Student: How does a small protein grip a site that mixes exposed strand backbone, greasy side chains and charged groups? Burying a polar group costs energy unless it finds a partner. The target here is a phage/plasmid-like protein of the TIGR03299 family from Sphingobacteriaceae, possibly a single domain of it.

Target sequence: MAHNLAINPQNNEYSFFSRKEKAWHGLGTIVEDYPSSAEALKFAGLDYTVEKWPLFARDPQGHIADEQDVPDRFATVRTDNNAVLGTVGKEYEIIQNVDAFTFFDSVVGGEGILYETAGALGKGERIFITAKLPDYIRVGKGDCLEKYLVRP

Starting minibinder, 65 residues: MHRIYGLIKKEEKEDGSKILTLVDFNNGEIYKFDKFTSKEELKERFEDADEFFKEIGIDIWEFLN

Co-folded model of the target and the binder:
Amino acid sequence: MAHNLAINPQNNEYSFFSRKEKAWHGLGTIVEDYPSSAEALKFAGLDYTVEKWPLFARDPQGHIADEQDVPDRFATVRTDNNAVLGTVGKEYEIIQNVDAFTFFDSVVGGEGILYETAGALGKGERIFITAKLPDYIRVGKGDCLEKYLVRP
Amino acid sequence: MHRIYGLIKKEEKEDGSKILTLVDFNNGEIYKFDKFTSKEELKERFEDADEFFKEIGIDIWEFLN
């Protein structure tokens, strides 16, 4: 059975965590309790940073000795292993993995979101995070959870 | 590119309908899908979303239907 989970270069394990049971052919880290965002980030092997690096064109026939700049295009590179994740334009703002978790934390004031799984696919160019709202958050008429919170 | 997707909730409303809520962190959009969402509509909002969710072990269509 095929999977596309990334490898965490720091420990050579799959970049994936699950809170309760092995859901991915026994791959990744299984934990008993809901982790904090910092713990989930580390368990999932998502504590890498992504940077934009300049791109250069190289003549495949060797007629031009020097590399030529590719204007306004950048490689996205994870800096822990220098793997290229993709390409983006000059104005693209990289969302760091930690920023995605910070957003989820802010949805319930930083203490209420329940992370269930997280991981990386490919070389880390695609990231997934699954979470649920805690049971104590109630929505009588749904007005307090309109655009950032979704009750079970 | 560096794409980050979040699955916030699976939800079942009082009338029995089911809703799946996802966040695309790269554009700041929140999407809700239900049993009326077509695969074409899903792919329009998340390129390759059907394959993406299958790769992470989430059967989005089994939940919605």
């Amino acid at each position: 059975m095929a999977h596309n989970l990334a490898i965490n270069p720091q420990n050579n394990e799959y970049s994936f965590f699950s809170r309760k049971e092995k859901a991915w052919h026994g791959l990744g880290t299984i934990v008993e309790d809901y982790p904090s965002s910092a713990e989930a980030l580390k368990f999932a092997g998502l504590d890498y940073t992504v940077e934009k690096w300049p791109l250069f064109a190289r003549d495949p026939q060797g007629h031009i000795a020097d590399e030529q700049d590719v204007p306004d295009r950048f490689a996205t590179v994870r800096t822990d292993n220098n793997a290229v994740l993709g390409t983006v334009g000059k104005e693209y703002e990289i969302i760091q993995n930690v920023d995605a978790f910070t957003f989820f934390d802010s949805v319930v004031g930083g203490e209420g979101i329940l992370y269930e799984t997280a991981g990386a696919l490919g070389k880390g160019e695609r990231i997934f995070i699954t979470a649920k709202l805690p049971d104590y958050i109630r929505v009588g008429k749904g007005d307090c959870l309109e655009k950032y919170l979704v009750r079970p | 590119m560096h794409r980050i997707y979040g699955l916030i909730k699976k939800e079942e409303k009082e009338d029995g309908s089911k809703i799946l809520t996802l966040v695309d962190f790269n554009n700041g959009e929140i999407y809700k899908f239900d049993k009326f969402t077509s695969k074409e509509e899903l792919k329009e909002r998340f390129e390759d979303a059907d394959e993406f969710f299958k790769e992470i072990g989430i059967d989005i269509w089994e939940f919605l239907n």

Tutor: All the structures and binding outcomes we discuss are computed, not measured. The binder lays its first strand alongside the target's strand running from Glu125 to Ala131, while its helix rests against the target's Leu121, Arg126 and Phe128. Each round makes one change to the working design, the best so far.

Student: What does I56Y do?

Tutor: Predicted binding is greatly reduced. Ile56, in the binder's helix, packs against the target's Leu121 and Phe128. Tyrosine may be too bulky there, but the variant has no reliable pose in which to check.

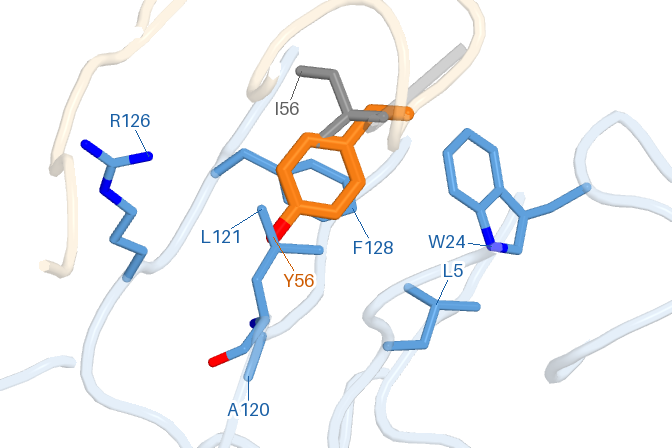
I56Y laid onto the earlier pose near target Leu121 and Phe128, with the old side chain gray, the new one orange and target residues blue. Here and below, any dashes link polar atoms that lie close in one sampled model; a bond that most other predictions lack is treated as absent in the text.

Student: And I4L, in the first strand?

Tutor: It is expected to hurt badly. Binder Ile4 nestles among the target's Ile95, Ala100 and Ile127, and with leucine no convincing arrangement emerges. The two are isomers, so shape is the likely issue.

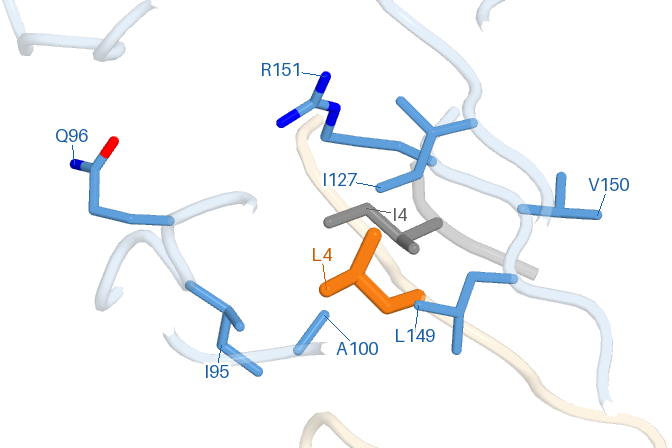
I4L with target Ile95, Ala100 and Ile127.

Student: What about E29K, in the third strand?

Tutor: Predicted binding is greatly improved, and Lys29 enters the working design. Neither side chain holds a steady contact with the target. Elsewhere, binder Met1 gains a backbone hydrogen bond to target Thr76, and binder Ile58 reaches target Thr130. The charge reversal may act indirectly; local contacts don't explain it.

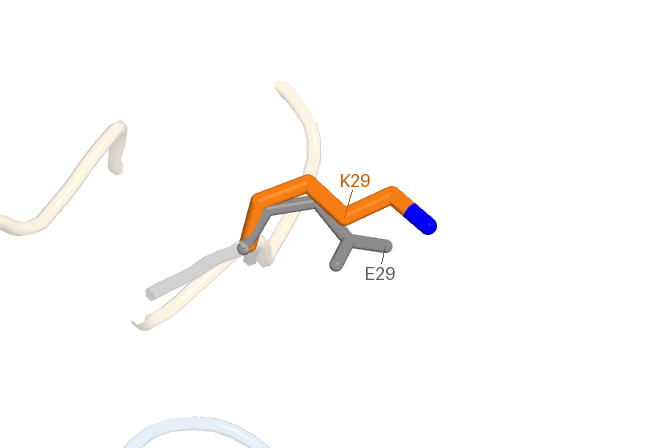
E29K, with no target residue close enough to be drawn.

Student: Next door, how does G28M fare?

Tutor: It is predicted to be strongly deleterious. Binder Gly28 only grazes target Leu149, and the methionine variant cannot be placed with confidence. Perhaps a side chain crowds this spot, or the fold needs glycine's backbone freedom.

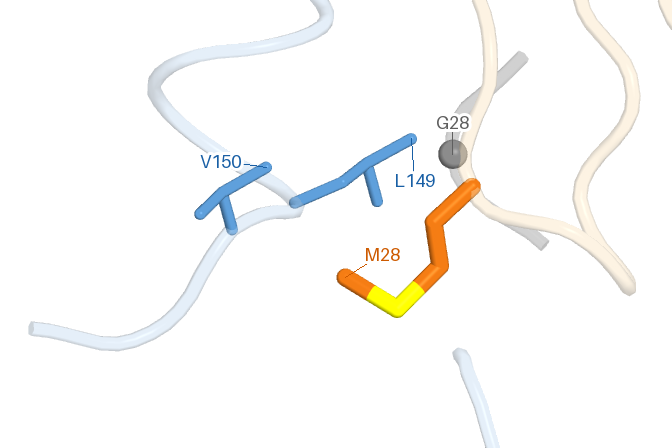
G28M laid onto the earlier pose near target Leu149 and Val150.

Student: What happens with F52Y?

Tutor: Predicted binding is sharply reduced. Phe52, in the binder's helix, lies against the target's Leu121, Arg126 and Phe128. Tyrosine leaves the pose uncertain, so I can only infer that an already large ring has no room for a hydroxyl at its tip.

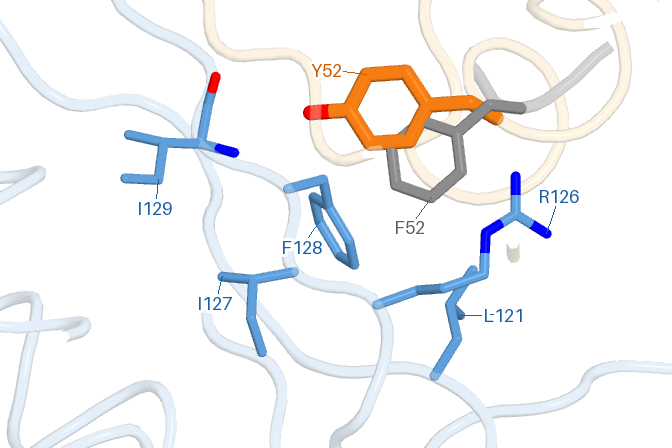
F52Y laid onto the earlier pose near target Leu121, Arg126 and Phe128.

Student: And H2R, in the opening loop?

Tutor: Expect it to hurt considerably. Arginine keeps histidine's contact with target Val50 and its hydrogen bonds to target Asn97 and the Ile95 backbone. It loses the packing against target Leu85 and Glu125 and the backbone bond to target Tyr92, and binder Met1 and Asn26 also lose hydrogen bonds. A compact ring seems to seat this loop better than a long, charged chain.

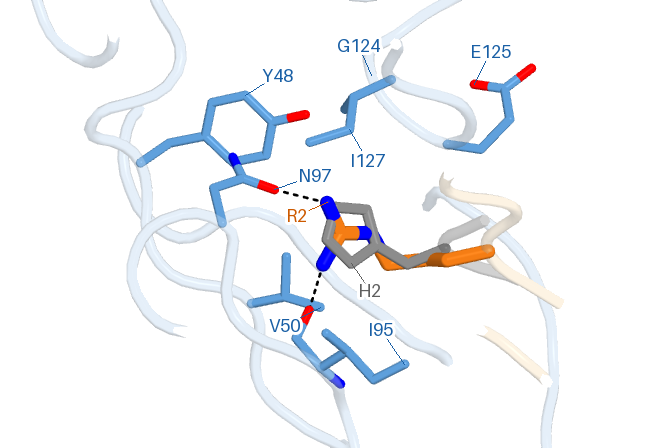
H2R with target Val50, Ile95, Asn97 and Glu125.

Student: What does I4L do now that Lys29 is present?

Tutor: Again it is predicted to be strongly deleterious. This time there is a pose: leucine still touches the target's Ile95 and Ile127 but misses Ala100, and binder Met1 loses its bond to target Thr76. Isoleucine branches closer to the backbone, which probably suits both the strand and the pocket.

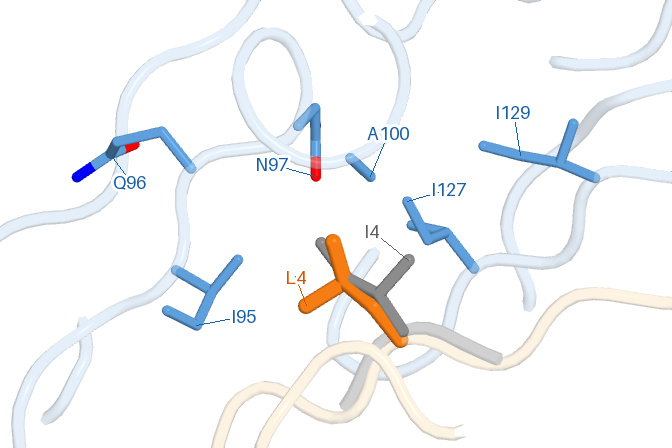
I4L with target Ile95, Asn97, Ala100 and Ile127.

Student: Farther along that strand, what about K9L?

Tutor: Predicted binding is improved, so Leu9 is carried forward. Lysine's salt bridge to target Glu116 goes, but leucine packs against target Thr130 and Lys132, keeps the backbone pairing with target Ala131 and extends it to Leu133. Binder Glu51 also gains a salt bridge to target Arg126. Nonpolar packing may be worth more here than an ion pair competing with water.

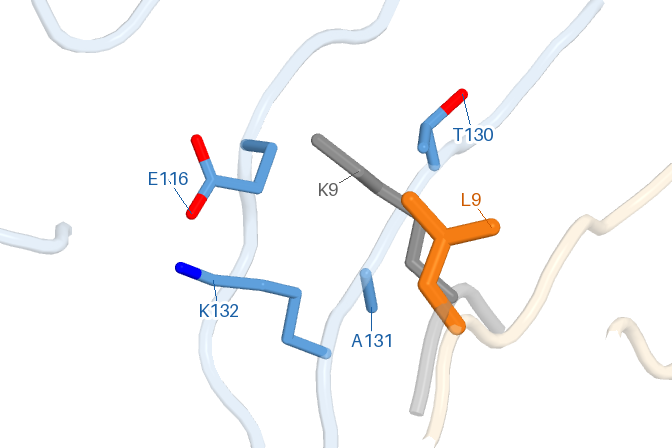
K9L with target Glu116, Thr130, Ala131 and Lys132.

Student: How does L7D turn out?

Tutor: It is expected to hurt a great deal. Binder Leu7 pairs its backbone with the target's Ile129 and Ala131 and packs on Thr130. Aspartate merely brushes target Phe104 and Ile129, and binder Leu9 loses its pairing with target Leu133. Aspartate is a poor strand former and costly to bury, which could explain the unzipping.

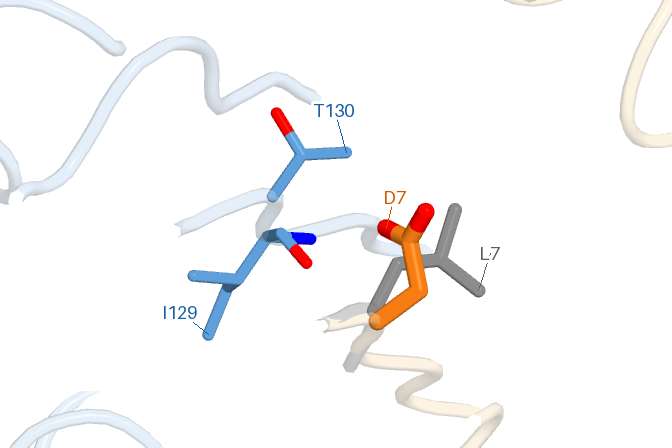
L7D with target Ile129 and Thr130.

Student: Back in the helix, what does E55R do?

Tutor: Predicted binding is reduced. Binder Glu55 packs against the target's His3 and Leu121 and forms hydrogen bonds with the Asn4 backbone and, through its own backbone, with His25. Arginine retains only a glancing touch on target Asn4, and binder Glu51 loses its salt bridge. A positive charge may sit poorly near target Arg126.

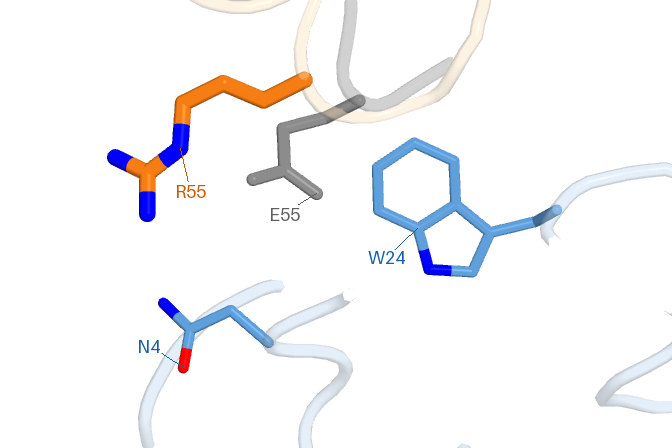
E55R, with the old binder laid onto the new pose, near target Asn4 and Trp24.

Student: And G6Y?

Tutor: That change is predicted to be deleterious. Binder Gly6 scarcely touches target Phe104 and Ile129. Tyrosine packs on target Phe128 and pairs its backbone with target Ile127 and Ile129, but the pose shifts. Binder His2 loses its bonds to target Tyr92 and Asn97, and binder Arg3 its pairing with target Glu125. The strand apparently slips out of register to accommodate the ring.

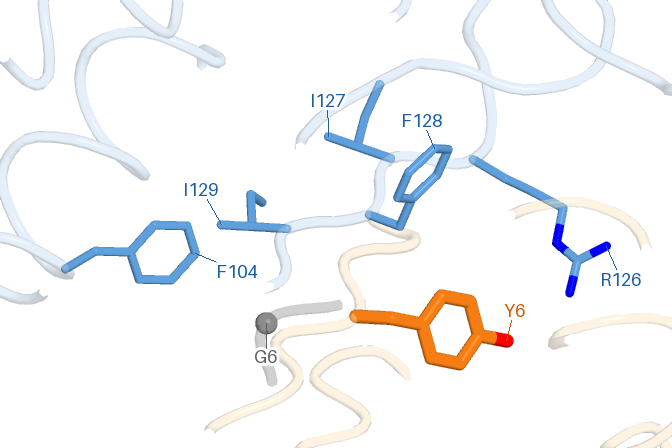
G6Y with target Phe104, Ile127, Phe128 and Ile129.

Student: What about E55L?

Tutor: It is expected to hurt. Leucine packs against the target's Leu5, Phe16, Trp24, His25 and Phe128, but glutamate's hydrogen bonds disappear, and binder Phe52 comes off target Leu121 and Arg126. Taken with the arginine result, this suggests that the position favors an acidic hydrogen-bond acceptor over extra greasy contact.

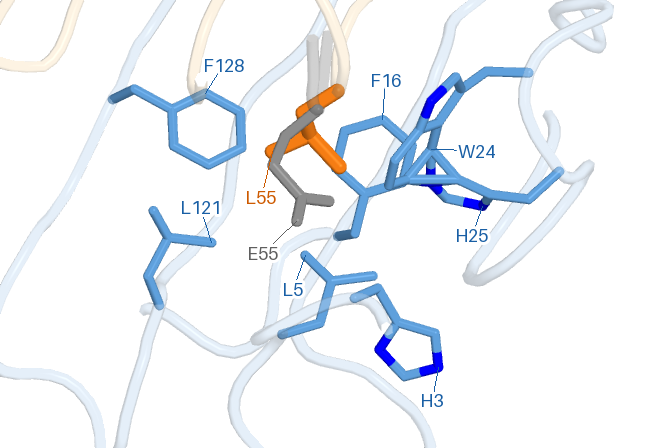
E55L with target Leu5, Phe16, Trp24, His25 and Phe128.

Student: And E51V, a helical turn away?

Tutor: Predicted binding is essentially unchanged, and the working design keeps Glu51. Valine gives up a hydrogen bond to target Asn4 and the salt bridge to target Arg126, with no steady contact in return. Those interactions evidently add little, perhaps because binder Asp48 also pairs with that arginine.

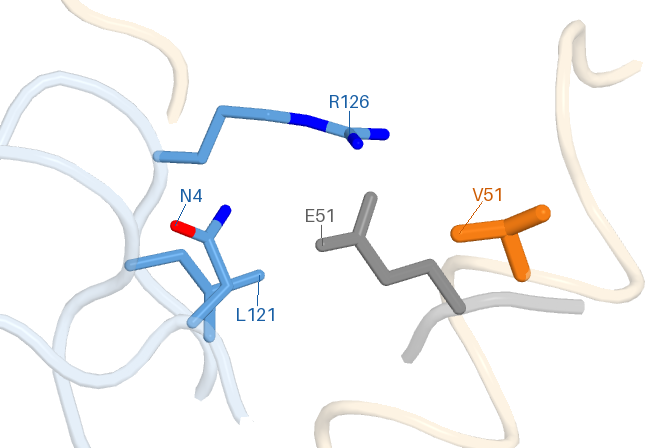
E51V with target Asn4, Leu121 and Arg126.

Student: What does K10E do in the first strand?

Tutor: It is predicted to be about neutral, so Lys10 stays. Lysine packs on target Leu133 and bonds to the backbone of target Ile137. Glutamate instead bonds to the backbone of target Val139 and Gly140 and packs on Val139. Binder Asp48 and Glu51 lose their salt bridges to target Arg126, yet gains and losses seem to balance.

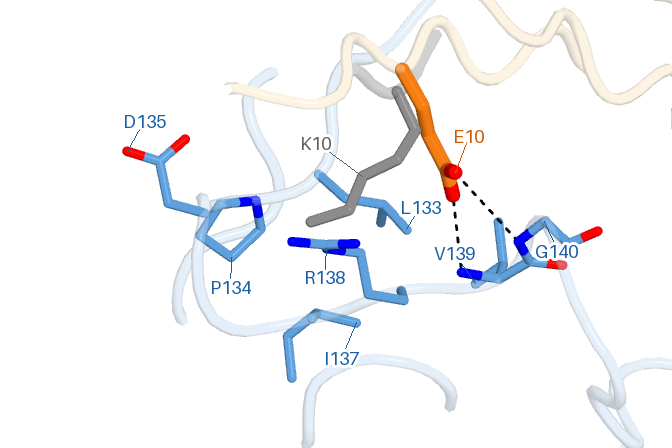
K10E with target Leu133, Ile137, Val139 and Gly140.

Student: How about I4M?

Tutor: Predicted binding is greatly reduced. Methionine abandons the pocket formed by the target's Ile95, Ala100 and Ile127 and lies against Arg126 instead. As with leucine, being hydrophobic is not enough, which points again to isoleucine's shape.

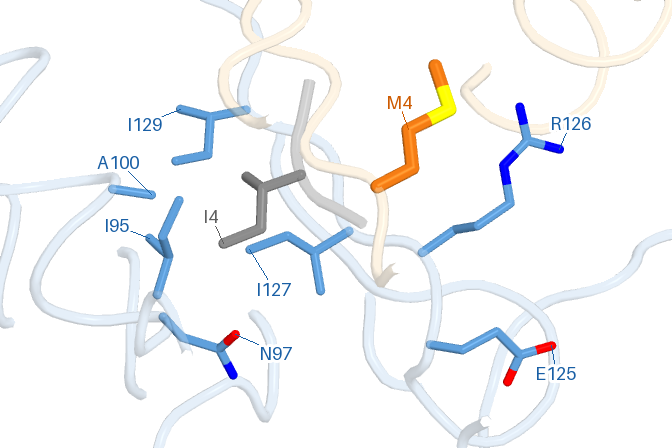
I4M with target Ile95, Ala100, Arg126 and Ile127.

Student: And F52T?

Tutor: It is expected to help, and Thr52 joins the working design. The ring's packing on the target's Leu121, Arg126 and Phe128 gives way to a hydrogen bond with Arg126. Binder Phe53 now packs against target Phe128 and Thr130, though binder Glu51 loses its salt bridge. A smaller residue may let the helix settle differently, which would also fit tyrosine's poor showing.

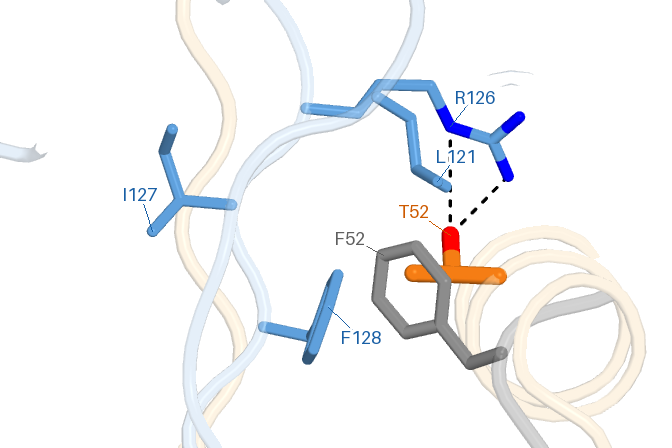
F52T with target Leu121, Arg126 and Phe128.

Student: What comes of K10M?

Tutor: It is predicted to be strongly deleterious. In the current working design, binder Lys10 lies against target Arg138, whereas methionine finds no lasting contact. Since glutamate was tolerated earlier, the position may prefer a charged side chain of either sign. The contacts hardly explain so large an effect.

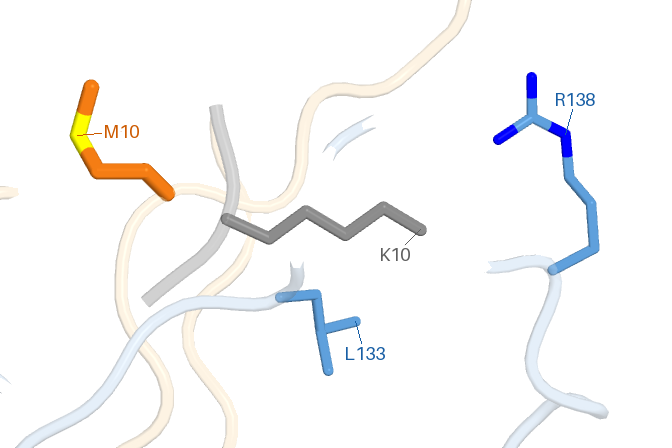
K10M with target Leu133 and Arg138.

Student: At the N-terminus, what does M1A do?

Tutor: Predicted binding is reduced. Binder Met1 packs on target Tyr92 and makes a backbone hydrogen bond to target Thr76. Alanine only skims that area, and binder Asn26 loses its bond to target Tyr92 as well. The longer side chain probably pins the end of the chain down.

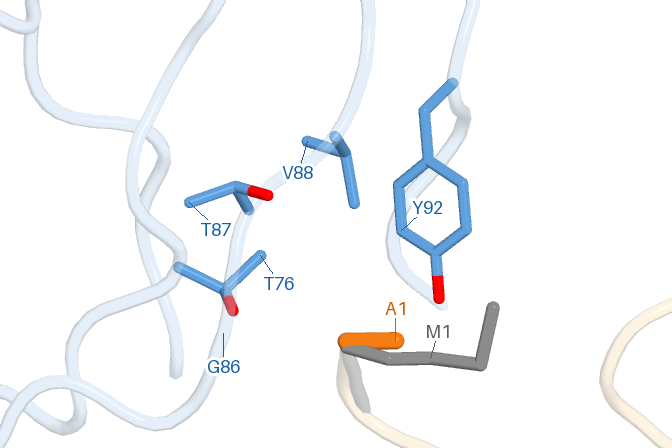
M1A with target Thr76, Thr87, Val88 and Tyr92.

Student: And L9E?

Tutor: It is expected to hurt. Leucine's steady contact at this stage is backbone pairing with target Ala131. Glutamate keeps that, adds pairing with target Leu133 and packs on target Lys132, while binder Asn26 loses its bond to target Tyr92. These contacts don't clearly account for the result, but leucine has now outdone both charged residues tried here.

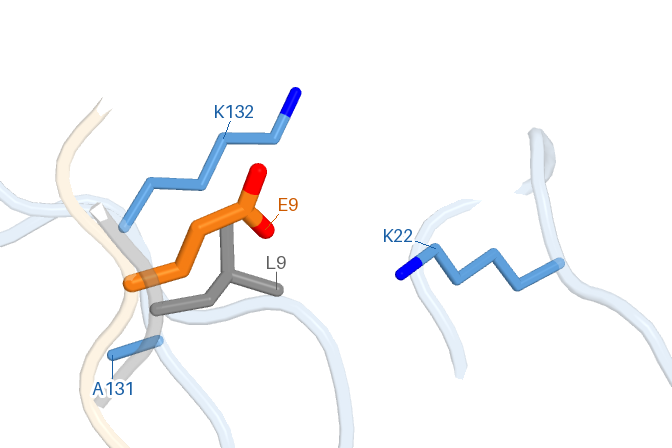
L9E with target Lys22, Ala131 and Lys132.

Student: Which design comes out best overall?

Tutor: The one carrying E29K, K9L and F52T. Its predicted binding is greatly improved over the start, and its interface is modelled with confidence.

Final sequence: MHRIYGLILKEEKEDGSKILTLVDFNNGKIYKFDKFTSKEELKERFEDADETFKEIGIDIWEFLN

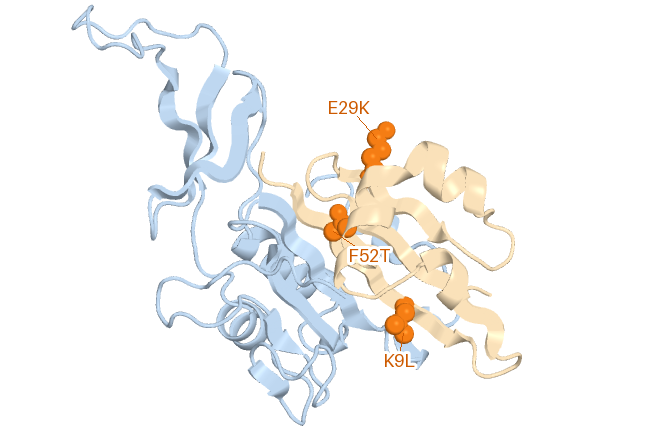
The whole final complex, target pale blue and binder pale orange, with side chains that differ from the start as orange spheres.

Student: So what does this target want from a binder?

Tutor: The predictions favor a strand held in register, with binder Arg3, Tyr5, Leu7 and Leu9 pairing along the target's backbone from Glu125 to Ala131. On that strand they favor isoleucine at position 4 for the Ile95, Ala100 and Ile127 pocket, glycine at 6, leucine at 7 and 9, and a charged residue at 10. Binder Met1 and His2 appear to anchor the end near target Tyr92 and Asn97.

In the binder's helix, they favor small, polar Thr52 and acidic Glu55 near target Arg126, with Phe53 and Ile56 covering target Phe128. Position 51 tolerates losing its charge, and lysine is preferred to glutamate at 29 without steadily touching the target.

They disfavor bulkier residues at binder positions 2, 6, 28, 52 and 56, alanine at 1, acids at 7 and 9, methionine at 10, and arginine or leucine at 55. At position 4, avoid even leucine or methionine, conservative as they look.